Biochemist: One asparagine on a target helix hydrogen-bonds to the backbone of the starting nanobody's CDR3 loop. The target is a peptidase M41 domain-containing protein from Chryseobacterium, with this sequence: MTFIEKNIDEIRKIFFHELGHFIAYKFSSKDIEGFKIGEIKITKCPPCKNGFGGHITPILPADFDNKSRLSPERLAHSFTNNYFGCIFQILLTDSEQHLELCMQDYGQLDQRKVNDNLMSYQLISKTYDIADHFYGLCDNLRKENFDTLKNLDLEKLLSDTNEEISVNIDYLEKDSHSFIDSFHEIYHKQLKVLTEIISLKR

The nanobody, numbered sequentially rather than by an antibody scheme, starts as: QVQLQESGGGLVQAGGSLRLSCAASGSLSEFFSVGWYRQAPGKQRELVAVIMARSSVYADSVKGRFTISRDNAKNTVYLQMDSLRPEDTAVYYCNALDLSNAGSEYWGQGTQVTVSS

Co-folded model of the target and the binder:
């Protein structure tokens, strides 16, 4: 058995988490000039929880960095990315776990980024409103069919080395394209609502 | 296809109260969000309040005076409007968003609220 086959349950879980980030970045890259999707990697990390960590490295435009104030729409893209890792992990593994618990576990770094933006943009009073938006989104999406993503051929997409497991982005984009196109209306309608929540004064 | 029907609008004196209702032909518990928008003559439609699974969000201009609530058994969302002002005069629209069917958005026909000084 290959290393991937021996560890497939945890690798799938982490891959689906990073796939969630990839999906959010795909839509951000369509809407935000200069935004690009980099690499997805799963790191063999004995000290990490369950022995693995994942990350995705986007290329951000200069006006999307920490020194530039994000518009409410761009901030909505950022919150969406932070939650989509756990959302798609839950959806694609058919987990009954509440999204909040995933954000305290697999999504700890994502939750930290949410908290940093809540503070930096003076949105602490909207903490529950923003979280509840994504809790409701996750519950709504449980009704959708995700077989296209659940059935991705991981042996085709993943390359194992001694130090890390790399994702073939070209194959991922090709194999996920139809789902991403079908998700377009859902993504932008939820983004519009979130943008309104961010824009309302308390 | 879901139908939304607003009711409860009318003429009221400043300082008075009205309760708007939005009845849905389908299950409100299946919607991602249900909310109220309003449009005054010559102005753009603006968000008044939205209710989600656990929380409600209000425009600053109505916070503390308006309350959105939901009765899932009756498939109805309410907007309780207290301490009404002439500036609240508008057509009030119910909006519902269902994200489970490739994203569907529904609007009611609107109900007029007129607040006299």
């Amino acid at each position: 058995m290959t290393f991937i086959e021996k560890n497939i349950d945890e690798i799938r879980k982490i891959f689906f988490h990073e796939l969630g980030h990839f999906i959010a970045y795909k839509f951000s890259s369509k809407d935000i000039e200069g935004f690009k999707i980099g690499e997805i990697k799963i790191t063999k990390c004995p000290p990490c929880k369950n022995g693995f960590g994942g990350h995705i490295t986007p290329i951000l435009p200069a006006d999307f960095d920490n020194k530039s104030r994000l518009s409410p729409e761009r901030l909505a893209h950022s919150f969406t990315n932070n939650y989509f890792g756990c959302i798609f992990q839950i959806l694609l593994t058919d987990s009954e776990q509440h999204l909040e618990l995933c954000m305290q576990d697999y999504g700890q770094l994502d939750q930290r980024k949410v908290n940093d933006n809540l503070m930096s943009y003076q949105l602490i009073s909207k903490t529950y409103d923003i979280a509840d938006h994504f809790y409701g989104l996750c519950d709504n999406l449980r009704k959708e069919n995700f077989d296209t993503l659940k059935n991705l051929d991981l042996e085709k997409l993943l390359s194992d080395t001694n130090e890390e497991i790399s994702v073939n982005i070209d194959y991922l984009e090709k194999d996920s394209h139809s789902f991403i196109d079908s998700f377009h209306e859902i993504y932008h309608k939820q983004l519009k609502v979130l943008t309104e929540i961010i824009s309302l004064k308390r | 296809q879901v139908q939304l029907q607003e009711s409860g609008g009318g003429l009221v004196q400043a300082g008075g109260s009205l309760r708007l209702s939005c009845a849905a032909s389908g299950s409100l518990s299946e919607f991602f969000s249900v909310g109220w928008y309003r449009q005054a003559p010559g102005k753009q439609r603006e968000l008044v309040a939205v209710i989600m699974a656990r929380s409600s969000v209000y425009a600053d201009s109505v916070k503390g005076r308006f309350t959105i609530s939901r009765d899932n058994a009756k498939n109805t969302v309410y907007l309780q409007m207290d301490s009404l002002r002439p500036e609240d005069t508008a057509v009030y629209y119910c909006n519902a968003l269902d994200l489970s069917n490739a994203g569907s958005e529904y609007w009611g026909q609107g109900t007029q609220v007129t607040v006299s000084s």

Structural biologist: All structures and binding effects here come from computation, not measurement. Edited residues are the binder's, and their contact partners are the target's. Each candidate builds on the incumbent, the best design so far.

Biochemist: In CDR2, Met52 rests against target His133 and Ile197. Is binding worse or better with Met52Leu?

Structural biologist: Far better, by prediction, and it becomes the incumbent. Leucine keeps His133 but loses Ile197, while binder Ser55 stops packing against Asp132. A shorter, less flexible side chain may fit more easily, though the contacts don't explain the gain.

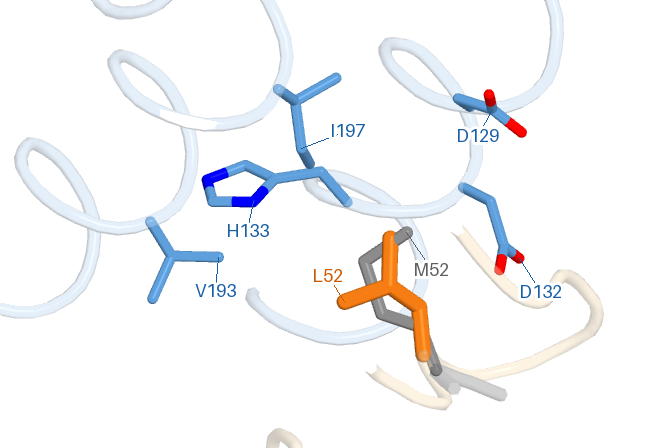
Met52Leu near Asp132, His133 and Ile197, with the old side chain gray, the new one orange and target residues blue. Dashes in these pictures mark polar contacts in a single prediction; the text counts only contacts that most of the models share.

Biochemist: Phe32 in CDR1 nestles among His133, Gly136, Leu137 and Val193. Is binding impaired by Phe32Trp?

Structural biologist: Yes, predicted binding is badly impaired. Tryptophan keeps those partners, adds Asn140 and Gln190, and hydrogen-bonds to the His133 backbone, but binder Asp60 loses Lys201. The larger ring probably crowds this spot between helices.

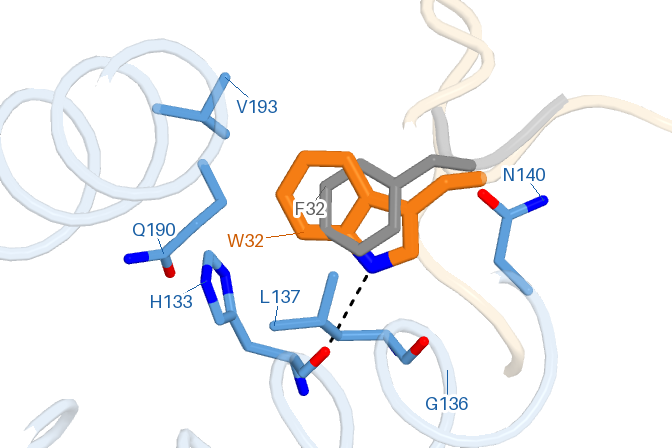
Phe32Trp among target His133, Gly136, Leu137 and Val193.

Biochemist: Leu99 in CDR3 touches Gln190, and its backbone hydrogen-bonds to Asn140. Does changing it alongside that phenylalanine, as Phe32Ile + Leu99Trp, reduce binding?

Structural biologist: Yes, it sharply reduces expected binding. No reliable pose emerges, so neither edit can be singled out.

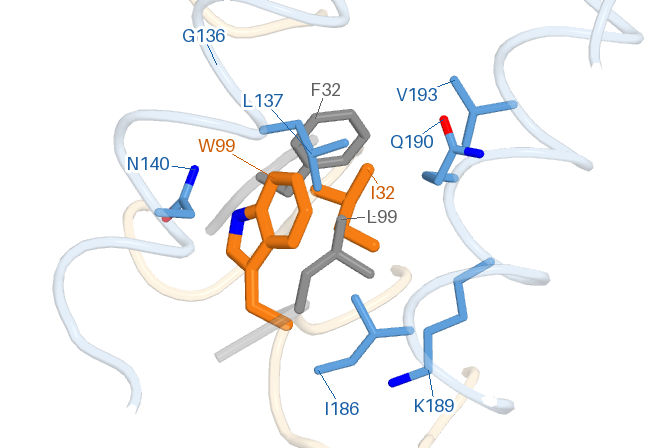
Phe32Ile + Leu99Trp near target Leu137, Asn140 and Gln190.

Biochemist: Glu105 in CDR3 lies against Lys189. Where does Glu105Tyr land relative to the incumbent?

Structural biologist: Below it, in the predictions. Tyrosine reaches Lys192 as well as Lys189, but binder Ala53 and Arg54 lose their backbone hydrogen bonds to Asp132. A negative charge may suit those lysines better.

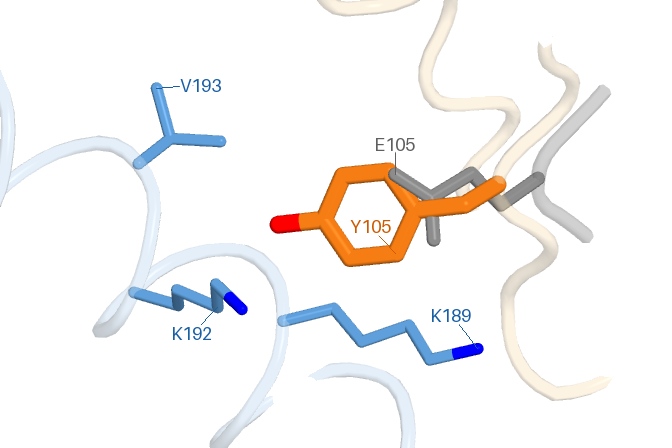
Glu105Tyr beside target Lys189, Lys192 and Val193.

Biochemist: Arg54 in CDR2 bonds through its backbone to Asp132, as Leu99 does to Asn140. How does Arg54Gln + Leu99His alter recognition?

Structural biologist: Modelled recognition worsens greatly, and the binder's placement becomes uncertain. Polar histidine may be a poor substitute for leucine, but either edit could be responsible.

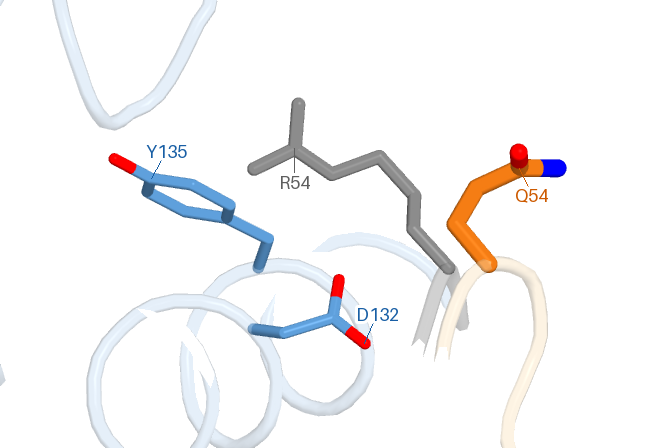
Arg54Gln laid onto the earlier design's pose, near target Asp132 and Tyr135.

Biochemist: Asp98 in CDR3 only grazes Asn140, the partner of Leu99. Is binding worse or better with Asp98Glu + Leu99Tyr?

Structural biologist: Far worse, as computed, with no dependable pose. Replacing Leu99 is a recurring suspect, though these paired edits cannot establish it as the cause.

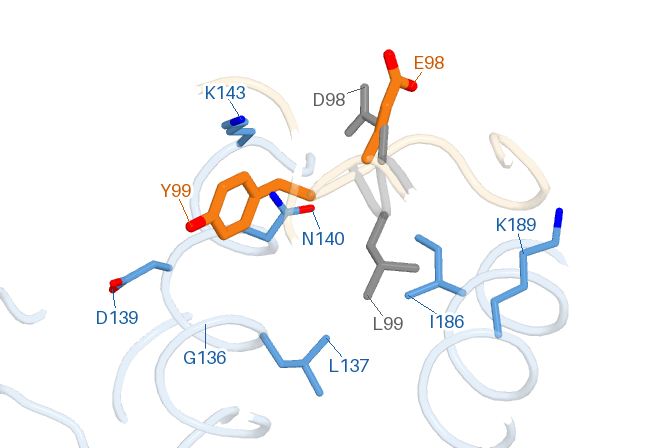
Asp98Glu + Leu99Tyr laid onto the earlier design's pose, near target Asn140, Lys143 and Ile186.

Biochemist: Glu30 in CDR1 makes a backbone hydrogen bond to Asn140, and Leu97 in CDR3 leans on Lys189. Is binding impaired by Glu30Tyr + Leu97Phe?

Structural biologist: Yes, it is predicted to suffer. Tyr30 merely brushes Asn140, Phe97 shifts to Lys192 and Val193, and binder Ala53 loses its bond to Asp132. The rings may nudge the binder out of register.

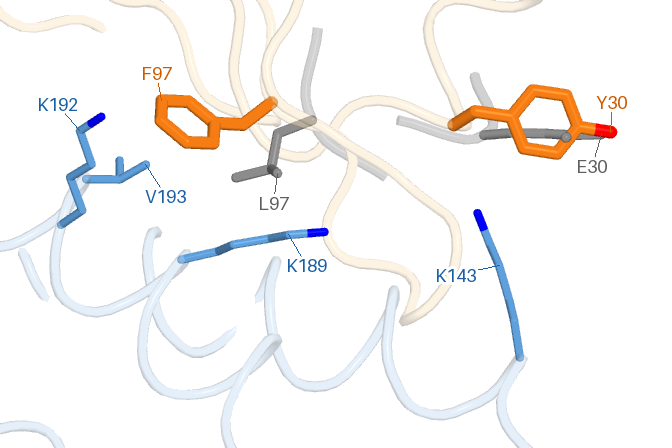
Glu30Tyr + Leu97Phe with target Lys143, Lys189, Lys192 and Val193.

Biochemist: Ser33 in CDR1 has no lasting contact, and Ser104 in CDR3 skims Lys189. Does Ser33His + Ser104Asp reduce binding?

Structural biologist: Yes, computed binding falls. His33 hydrogen-bonds to target His133 and meets Val193, while Asp104 still only skims Lys189. However, binder Leu52 leaves His133, and Leu99 and Ser100 lose their backbone bonds to Asn140. The new contacts seem to displace more valuable ones.

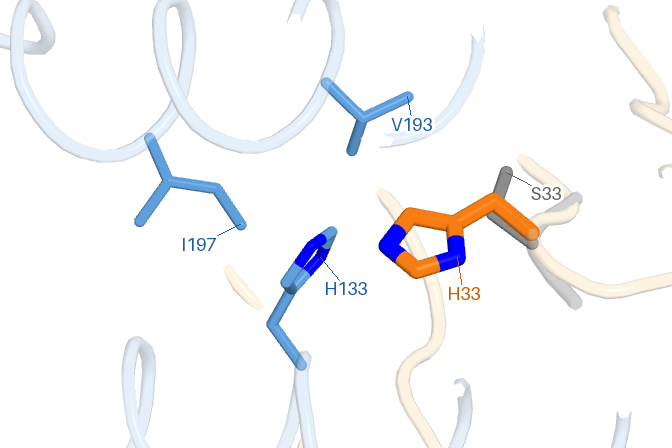
Ser33His near target His133, Val193 and Ile197.

Biochemist: Ser56 in CDR2 hardly reaches Asp129, while Leu97 sits on Lys189. Where does Ser56Gly + Leu97Tyr land?

Structural biologist: Far below the incumbent, by prediction, without a trustworthy pose. An aromatic ring at position 97 may be too bulky, although glycine could also loosen CDR2.

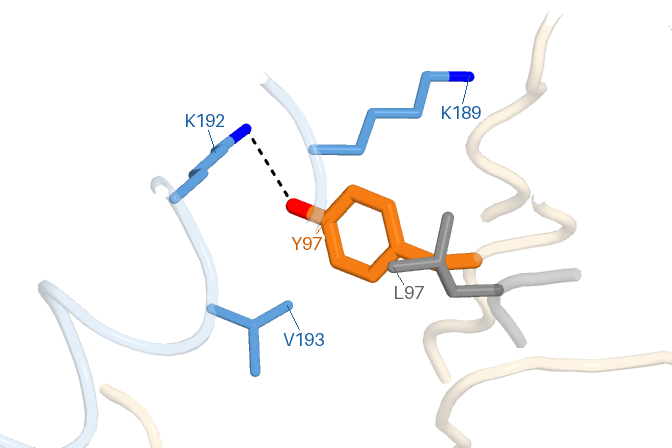
Leu97Tyr beside target Lys189, Lys192 and Val193.

Biochemist: Ala59 in CDR2 grazes Leu200. Ser100 in CDR3 touches Lys143 and bonds through its backbone to Asn140. How does Ala59Ser + Ser100Phe alter recognition?

Structural biologist: Predicted recognition worsens greatly. Ser59 still grazes Leu200, and Phe100 lies against Lys143 and Glu144, but the backbone bonds from positions 99 and 100 to Asn140 disappear. That loss plausibly outweighs a new salt bridge from binder Glu105 to Lys192.

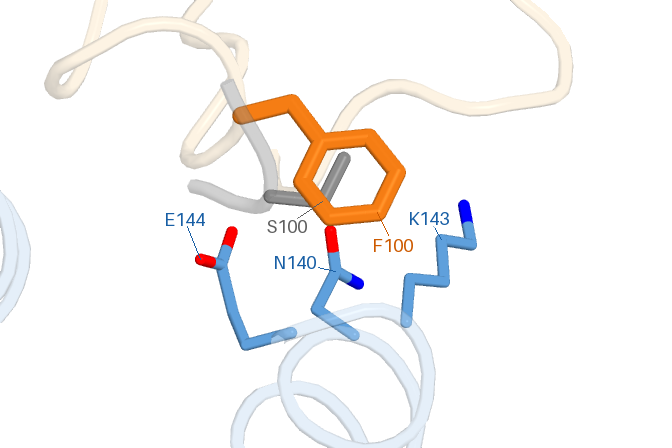
Ser100Phe near target Asn140, Lys143 and Glu144.

Biochemist: Glu30 has its backbone bond to Asn140, and Ala102 in CDR3 brushes Glu185 and Ile186. Is binding worse or better with Glu30Asn + Ala102Gly?

Structural biologist: Better, as modelled, and both edits carry forward. Asn30 keeps the bond, the Gly102 backbone gains one to Glu144, and binder Leu99 now also packs against Asn140. Glycine's flexibility may let the loop settle closer, though neither edit is tried alone.

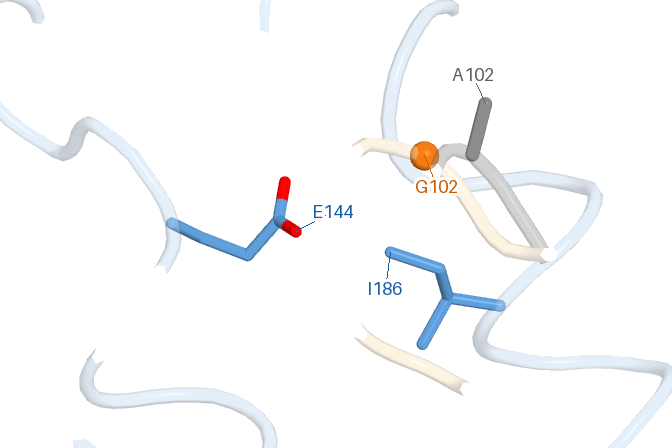
Ala102Gly beside target Glu144 and Ile186.

Biochemist: Leu28 in CDR1 makes no consistent contact, and Ser100 rests on Lys143. Is binding impaired by Leu28Ile + Ser100Ile?

Structural biologist: Yes, expected binding weakens. Ile28 stays uninvolved and Ile100 keeps Lys143. Binder Asn30 trades its Asn140 bond for one to Lys143, while Ser55 and Asp60 lose hydrogen bonds to target Asp129 and Lys201, respectively. Branching close to the backbone may distort either edited loop.

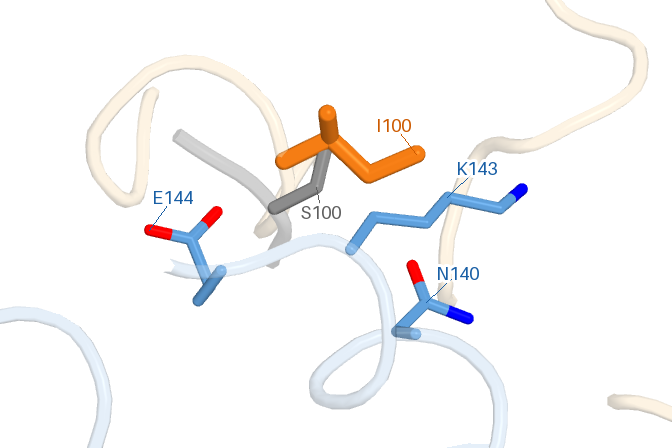
Ser100Ile near target Asn140, Lys143 and Glu144.

Biochemist: Ser56 skims Asp129, and Gly102 bonds to Glu144. Does Ser56Arg + Gly102His reduce binding?

Structural biologist: No, predicted binding roughly holds, and the incumbent stays. Arg56 finds no stable partner, and His102 loses the bond, only brushing Glu144, Ser182, Glu185 and Ile186. The contacts don't explain why that loss is tolerated.

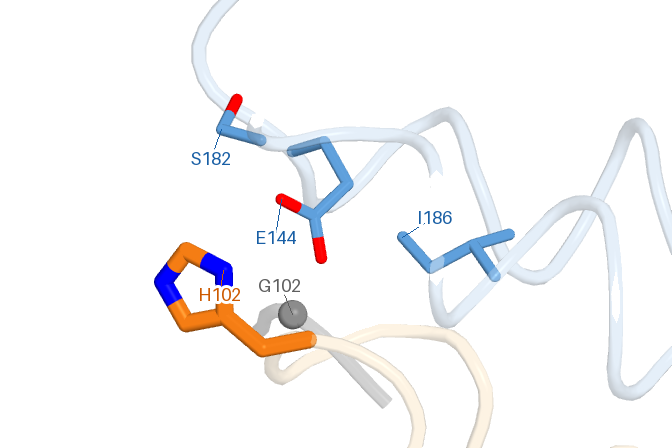
Gly102His near target Glu144, Ser182 and Ile186.

Biochemist: Gly103 in CDR3 scarcely meets Ile186 and Lys189, much like Ser56 with Asp129. Where does Ser56Thr + Gly103Ala land relative to the incumbent?

Structural biologist: Above it, by computation, so both edits are kept. Thr56 remains marginal, whereas Ala103 packs against Glu185 and Ile186, and binder Glu105 gains a salt bridge with Lys189. The alanine methyl may fill a small gap, though threonine could contribute too.

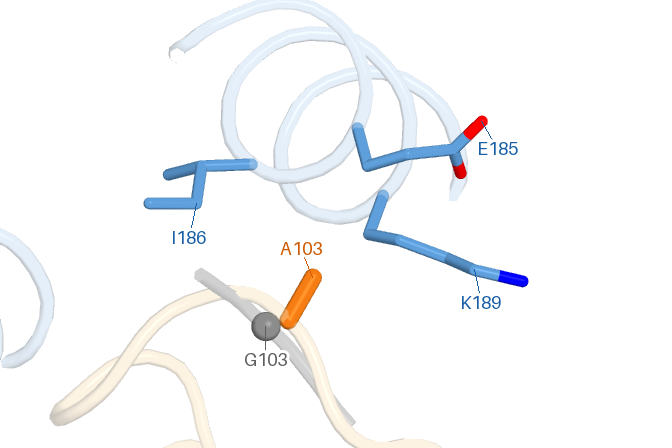
Gly103Ala beside target Glu185, Ile186 and Lys189.

Biochemist: Leu99 now contacts Asn140, Ile186 and Gln190, retaining its backbone bond. How does Leu99Arg alter recognition?

Structural biologist: Modelled recognition worsens drastically, leaving no credible pose. This single edit shows that the position matters in itself. A long, charged side chain probably cannot fit this partly hydrophobic space, and the tryptophan, histidine and tyrosine candidates are consistent with a preference for leucine.

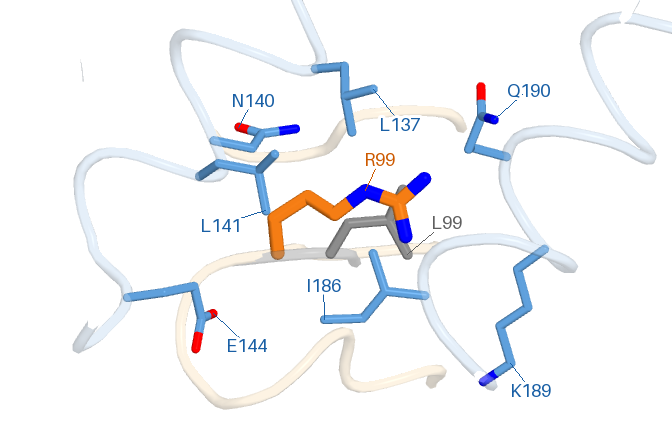
Leu99Arg among target Leu137, Asn140, Ile186 and Gln190.

Biochemist: Ala59 just reaches Leu200, and Gly102 bonds to Glu144. Is binding worse or better with Ala59Trp + Gly102His?

Structural biologist: Worse, in the predictions. Trp59 packs against Leu200, while His102 again gives up the bond for glancing contacts. Since histidine is tolerated alongside Ser56Arg, tryptophan may be the burden, but the incumbent has also changed since that comparison.

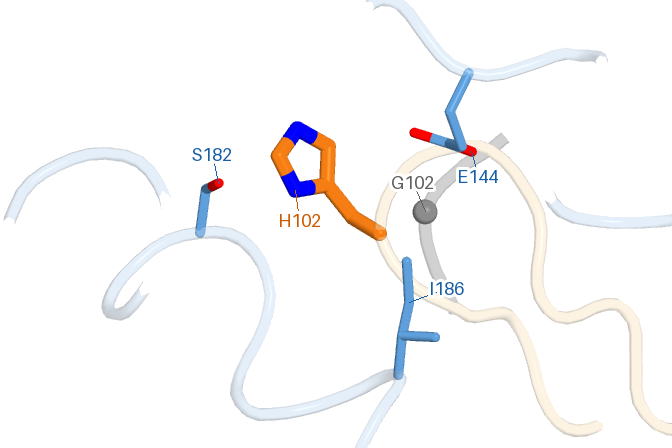
Gly102His with target Glu144, Ser182 and Ile186.

Biochemist: Which design comes out best overall?

Structural biologist: The one carrying Glu30Asn + Met52Leu + Ser56Thr + Ala102Gly + Gly103Ala. Its interface is modelled with confidence, and it is predicted to bind far better than the start: QVQLQESGGGLVQAGGSLRLSCAASGSLSNFFSVGWYRQAPGKQRELVAVILARSTVYADSVKGRFTISRDNAKNTVYLQMDSLRPEDTAVYYCNALDLSNGASEYWGQGTQVTVSS

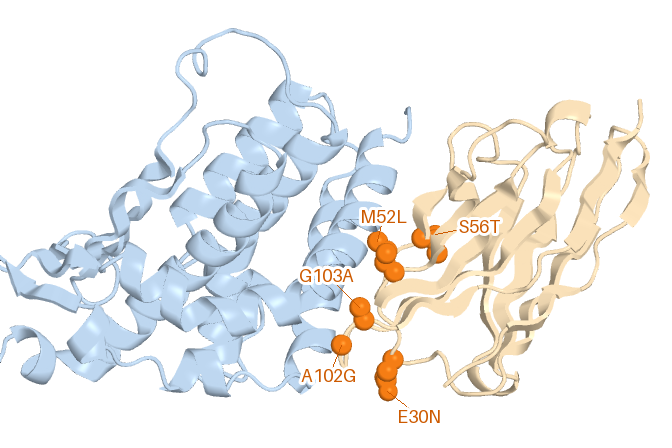
The final complex, with the target pale blue, the binder pale orange and side chains that differ from the start as orange spheres.

Biochemist: What does this target want from a binder?

Structural biologist: The predictions favor closely fitted hydrophobic side chains at the centre: binder Phe32 against His133, Gly136, Leu137 and Val193, Leu52 on His133, and Leu99 against Asn140, Ile186 and Gln190. Around them, the binder's backbone hydrogen-bonds to the target, from positions 53 to 55 to Asp132, from 30, 99 and 100 to Asn140, and from 101 and 102 to Glu144.

In CDR3, they favor small residues at Ser100, Gly102 and Ala103, with Leu97 and acidic Glu105 facing target Lys189. They argue against tryptophan at 32, arginine at 99 and tyrosine at 105. Less certainly, because those edits come in pairs, they disfavor rings at 97 and 99 and bulk at 100. Extra packing appears to be a poor trade when it costs backbone hydrogen bonds.